Biochemist: The target is a YdhG-like domain-containing protein from Bacteroidota, and the binder is an 86-residue minibinder.

Target sequence: MEIDQYINTLSETEQEVIRQFRKAITENDNTVSESFGKFMSNPNAISFNEQGVFKYGLTVAKNYISFHSLVIYTNPELMEELKLKLPKAKFQKGCINFKTLDEFPASVLAEHIQASSKIDFSPMINRYLKKK

Starting design: QLKELGKELFAWLEEQAAAGKDDETIIFAFADRAKKILKAVAKKERKKYYQVIRKALVDHLGPHFAPLALDAYLERYGFDTDLYDN

Where do they meet?

Structural biologist: The target's site includes loop residues F39 to N42, the stretch from Q92 to C95, and helical residues such as L70, Y73, M124, R127 and K131. All the structures and binding outcomes here are computed, not measured. Each round ranks a variant against the working design, the best so far.

Biochemist: Binder D23 hydrogen-bonds to target S41 and touches M40, while binder E75 forms a salt bridge with target R127. Does D23->K + E75->Q improve affinity?

Structural biologist: No, predicted affinity drops sharply, and no reliable pose emerges. Losing both acids probably suits this lysine- and arginine-bearing site poorly, though their effects can't be separated.

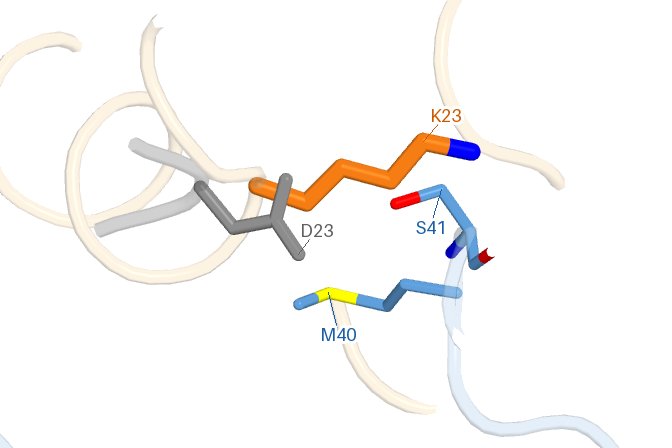
D23->K beside target M40 and S41, with the old side chain gray, the new one orange and target residues blue. Dashes in these pictures mark polar contacts in a single prediction; the text follows the consensus of the predictions, so the two can differ.

Biochemist: Binder E24 hydrogen-bonds to the backbone of target K93 and G94, and binder L61 rests on target M40. How would you characterise E24->M + L61->V?

Structural biologist: Unfavourable: modelled binding suffers, and the binder's placement is uncertain. Methionine can't reproduce those hydrogen bonds and valine may fall short of M40, so either could be responsible.

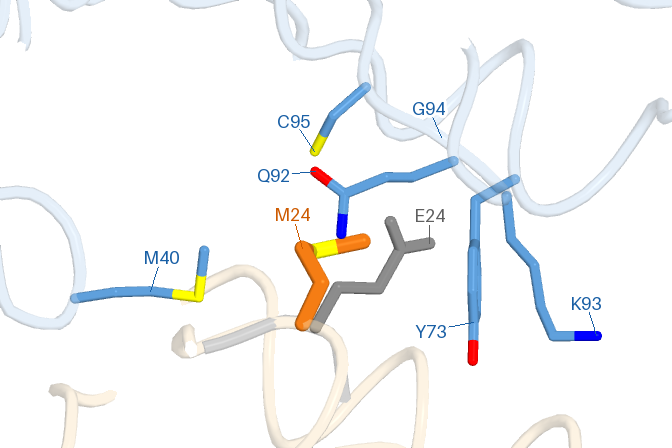
E24->M, laid onto the earlier design's pose, near target Q92, K93, G94 and C95.

Biochemist: Binder A69, in helix 4, lies against target Y73. Is A69->V a gain, a loss or neutral?

Structural biologist: Neutral in the prediction, so it isn't kept. Valine still meets Y73, while binder R54 loses touch with target K131. There seems to be room for the extra carbons, with little net benefit.

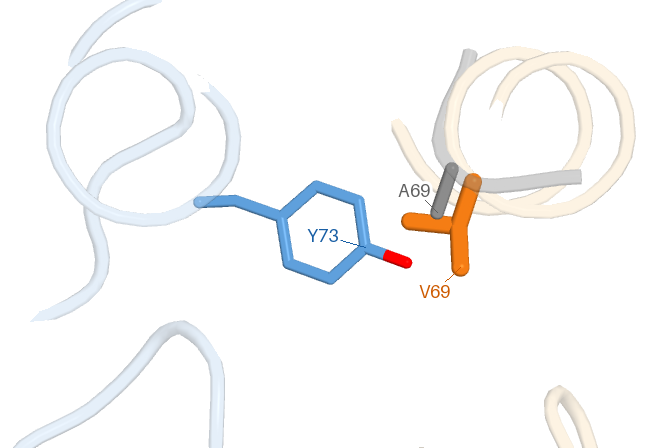
A69->V next to target Y73.

Biochemist: Now L61->M alone, at that helix 3 contact with target M40. Is binding up, down or flat?

Structural biologist: Down, as computed. There is no trustworthy pose to explain why, but branched leucine may fit against M40 better than a more flexible methionine.

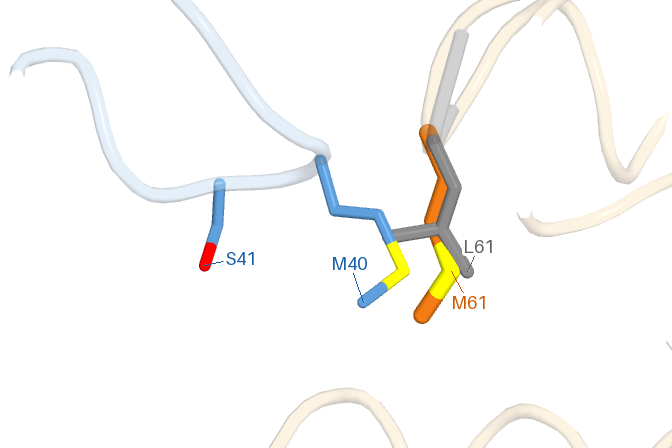
L61->M near target M40 and S41.

Biochemist: Binder R54 leans on target K131, as L61 does on target M40. Is R54->V + L61->P likely to be harmful?

Structural biologist: Yes, it is predicted to be very harmful, and the binder has no dependable placement. Proline lacks a backbone NH and may distort helix 3, although shortening R54 could contribute too.

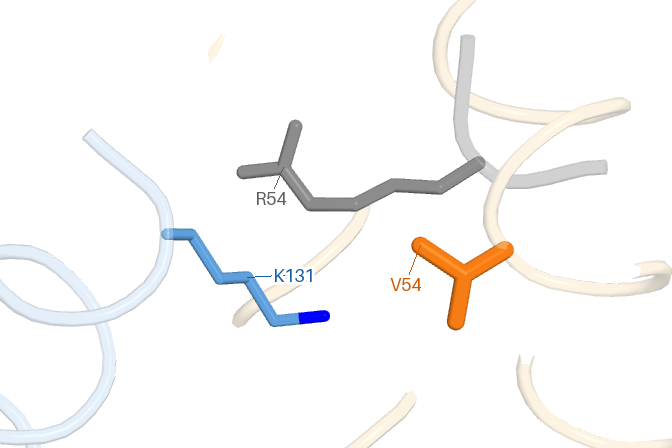
R54->V beside target K131.

Biochemist: Binder L68, in helix 4, sits among target L70, M124, R127 and Y128. Would L68->I be a gain or a loss?

Structural biologist: Neither, by prediction, and leucine stays. Isoleucine retains only L70, and binder D71 stops packing against target R127. The contacts don't explain why those losses cost so little.

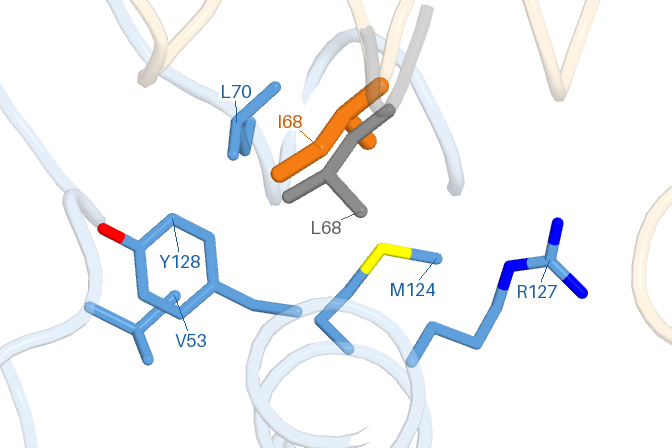
L68->I among target L70, M124, R127 and Y128.

Biochemist: In a binder loop, H64 lies against target Y128. Does H64->N improve affinity?

Structural biologist: No, expected affinity is steady, so histidine remains. Asparagine only grazes target F54 and Y128, which suggests that close packing here is dispensable.

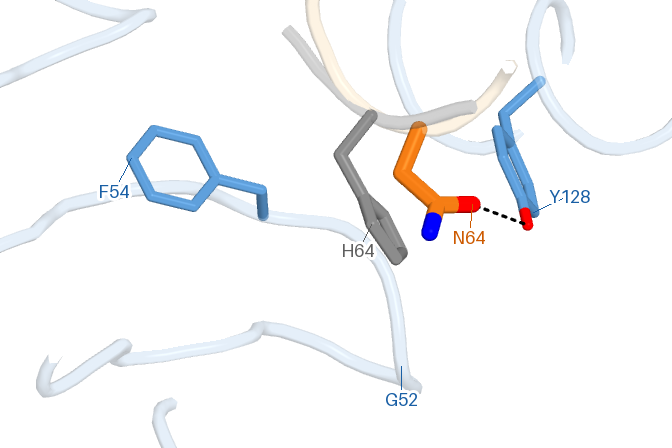
H64->N near target F54 and Y128.

Biochemist: Its neighbour, binder P63, just brushes the Y128 that H64 contacts. What is the effect of P63->W + H64->Y?

Structural biologist: Unfavourable: predicted binding weakens, with no clear pose. Two large rings may crowd the loop, or removing proline may loosen it. The starting sequence is still the working design.

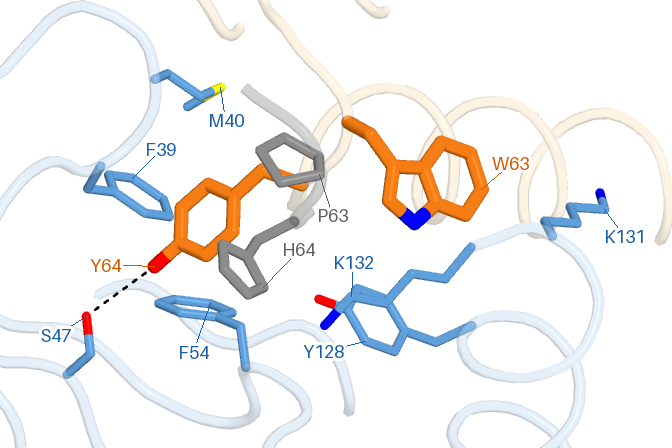
P63->W + H64->Y with target F39, M40, F54 and Y128.

Biochemist: Binder A72, in helix 4, hardly reaches target Y73. How would you label A72->V: gain, loss or neutral?

Structural biologist: A predicted gain, and V72 enters the working design. Valine packs against target Y73, T74 and M124, although binder L68 gives up M124. The added methyl groups probably fill space that alanine leaves empty.

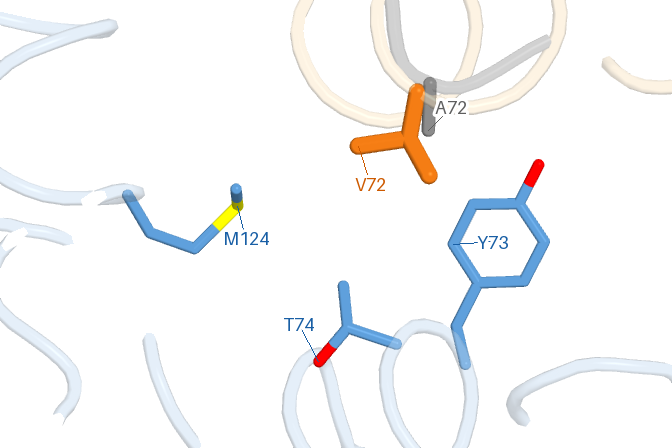
A72->V with target Y73, T74 and M124.

Biochemist: Binder E24 lies along target Q92 to C95, bonding to the backbone, while binder Y50 now only skims target K131. Up, down or flat for E24->W + Y50->K?

Structural biologist: Far down in the model, and no convincing pose remains. Tryptophan may be the wrong shape for that stretch, and lysine could repel K131. The pair doesn't tell us which matters more.

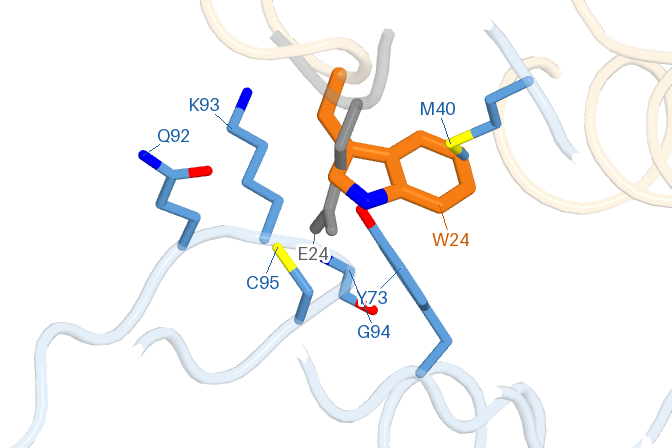
E24->W near target M40, Q92, K93 and G94.

Biochemist: Binder loop residue F65 nestles among target F39, M40, F54 and L70. Is F65->L likely to hurt?

Structural biologist: Yes, the computed loss is large. Leucine keeps F39 and F54 but loses M40 and L70. It is still hydrophobic, so the likely problem is shape: a broad aromatic ring spans this patch, while leucine covers only part.

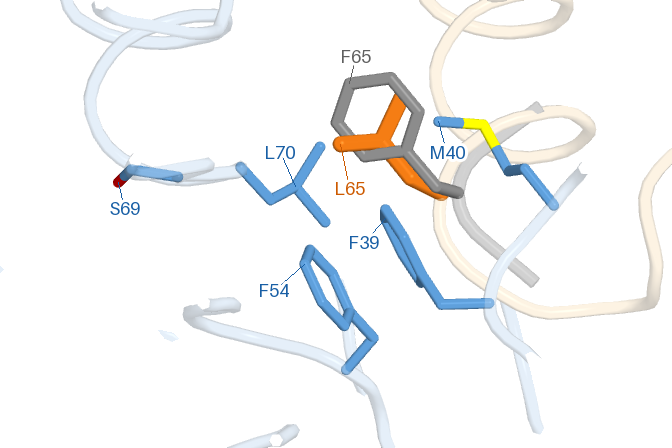
F65->L among target F39, M40, F54 and L70.

Biochemist: Binder R54 touches target K131. Binder D71 now forms a salt bridge with that lysine and also contacts target R127. Would R54->D + D71->V be a gain or a loss?

Structural biologist: A heavy predicted loss. D54 pairs with K131, V71 meets target L70, Y73 and M124, and the pose shifts. Binder I26 and H60 pick up target M40, while binder D23 trades its hydrogen bonds with target S41 for contact with F39. The new contacts apparently fail to make up for the original arrangement.

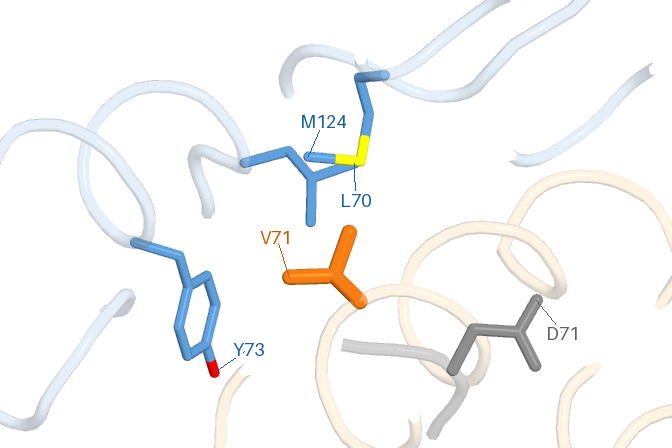
D71->V, with the old binder laid onto the new pose, near target L70, Y73 and M124.

Biochemist: Back at binder F65, in the patch of target F39, M40, F54 and L70, does F65->Y improve affinity?

Structural biologist: Yes, predicted affinity improves, and Y65 joins V72 in the working design. Tyrosine keeps all those partners, and binder L68 regains target M124. The ring presumably preserves the fit, but no new hydrogen bond appears, so the hydroxyl's contribution is unclear.

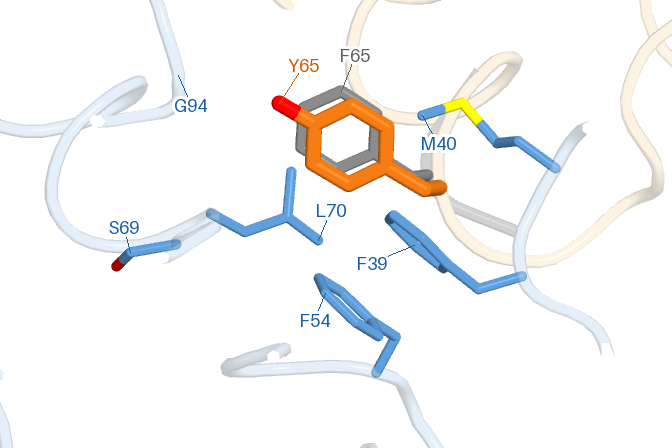
F65->Y among target F39, M40, F54 and L70.

Biochemist: Binder I27, in helix 2, touches target M40, and binder R76, in helix 4, hydrogen-bonds to the backbone of target Y73. How would you describe I27->W + R76->F?

Structural biologist: Strongly unfavourable for modelled binding, with no reliable pose to inspect. Tryptophan may crowd M40, and phenylalanine may fit poorly beside Y73, but neither change is isolated.

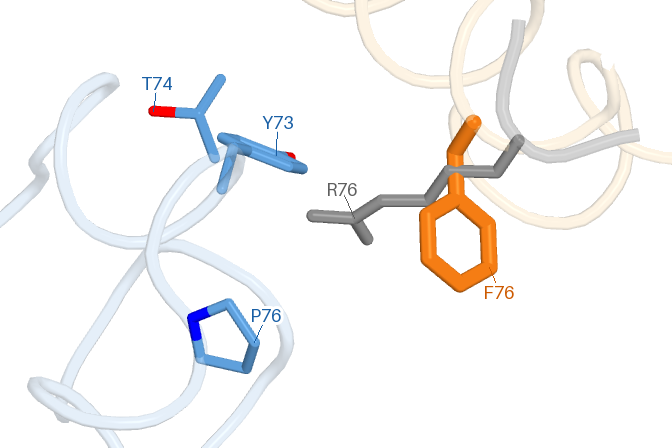
R76->F near target Y73, T74 and P76.

Biochemist: Binder Y50 now packs against and hydrogen-bonds to target K131, and R76 has its bond to target Y73. Gain, loss or neutral for Y50->Q + R76->T?

Structural biologist: A large loss is predicted. Neither new side chain holds a lasting target contact. Binder Y84 picks up target K130, while binder D23 loses its packing on target S41. The replacements may simply lack the reach of the originals.

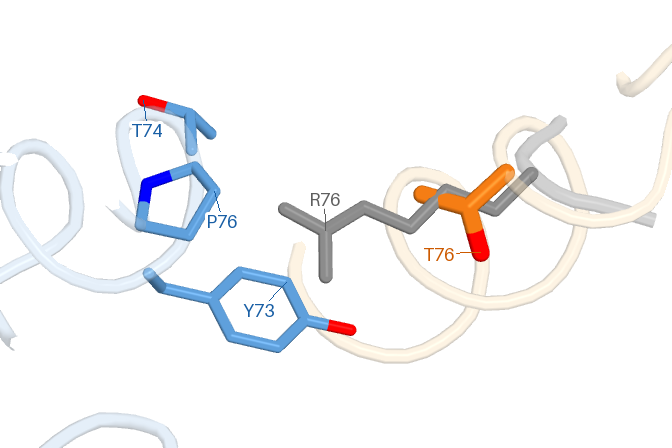
R76->T near target Y73, T74 and P76.

Biochemist: Binder A69 touches target Y73 and bonds to it through its own backbone. In the binder's tail, D85 contacts target K130 and forms a salt bridge with K131. Does A69->V + D85->A send binding up, down or leave it flat?

Structural biologist: Up, by prediction, and both changes are carried forward. V69 keeps alanine's contacts, A85 retains only K130, and binder V72 gains target R127. Binder D23 and H64 lose packing on target S41 and Y128 respectively, and binder Y50 loses its hydrogen bond to K131. Those contacts don't readily explain an improvement. A69->V alone is neutral in the starting design, but that lacks V72 and Y65, so D85->A can't take sole credit.

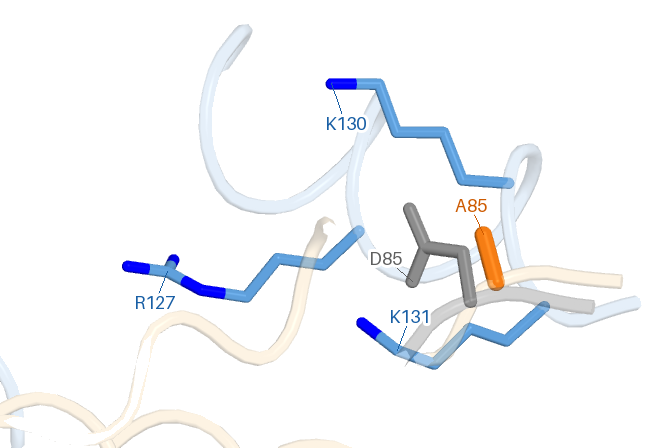
D85->A near target R127, K130 and K131.

Biochemist: In helix 2, binder E24 contacts target Q92, G94 and C95, bonding to the G94 backbone, and binder I27 rests on target M40. Is E24->Y + I27->L likely to be harmful?

Structural biologist: No, it is predicted to be beneficial, and both enter the working design. Y24 keeps those contacts, adds target M40 and H68, and hydrogen-bonds to H68, while L27 scarcely reaches M40. Binder D23 regains its packing on target S41, and binder N86 engages target K130 and K131. Tyrosine's combination of ring and hydroxyl plausibly suits this partly polar spot, though leucine may help by making room.

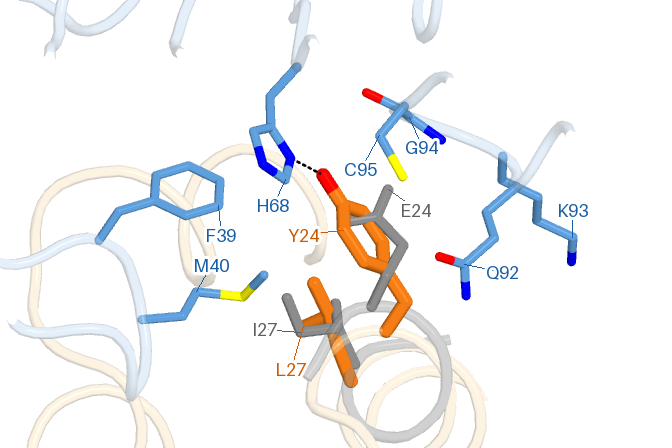
E24->Y + I27->L with target M40, H68, Q92, G94 and C95.

Biochemist: Binder R76 now lies against target Y73 as well as bonding to its backbone. Would R76->M be a gain or a loss?

Structural biologist: Neither one, as modelled, so arginine stays. Methionine loses the hydrogen bond but keeps the packing, suggesting that a long, flexible side chain matters more here than charge.

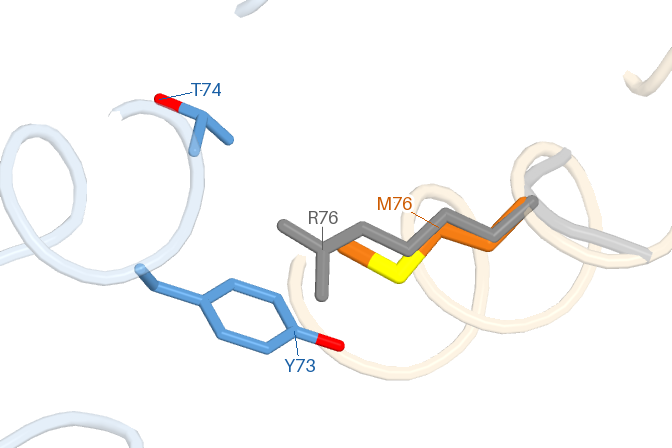
R76->M beside target Y73 and T74.

Biochemist: Which design ranks best overall?

Structural biologist: The one carrying E24->Y + I27->L + F65->Y + A69->V + A72->V + D85->A. Its predicted binding is far better than the starting design's, and its interface is modelled with confidence.

Final design: QLKELGKELFAWLEEQAAAGKDDYTILFAFADRAKKILKAVAKKERKKYYQVIRKALVDHLGPHYAPLVLDVYLERYGFDTDLYAN

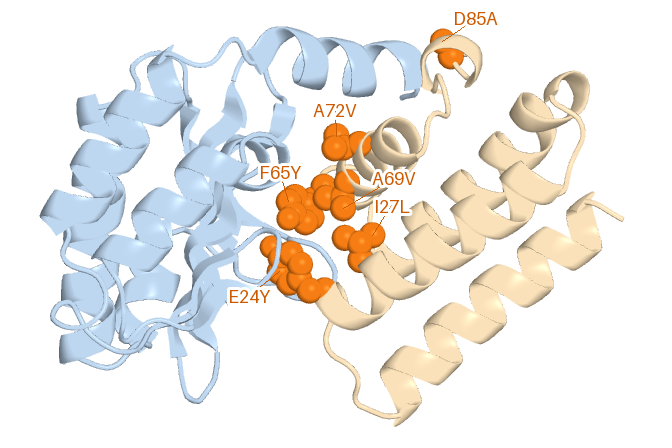
The whole final complex, with the target pale blue, the binder pale orange and side chains that differ from the start as orange spheres.

Biochemist: So what does this target want from a binder?

Structural biologist: The predictions favour a well-filled hydrophobic centre. The clearest evidence is for an aromatic ring at binder position 65, preferably tyrosine, across target F39, M40, F54 and L70, and valine at 72 against target Y73, T74 and M124. Leucine is preferred at 61, beside target M40. Binder Y24, reaching target H68 and G94, is favoured together with L27, as is V69 together with A85.

Around that centre, the best design keeps binder D23 bonded to target S41, and the binder acids D71, E75 and D82 paired with target K131, R127 and K130. It also keeps long side chains at binder positions 50, 54 and 76. Support for these outer contacts is less direct, coming from paired changes or the modelled structure alone. H64->N, L68->I and R76->M are tolerated without benefit.

The predictions argue against leucine at 65 and methionine at 61. With the caution that paired changes deserve, they also discourage proline in helix 3, tryptophan at 24 or 27, large rings at both 63 and 64, and charge reversals at 23 or 54.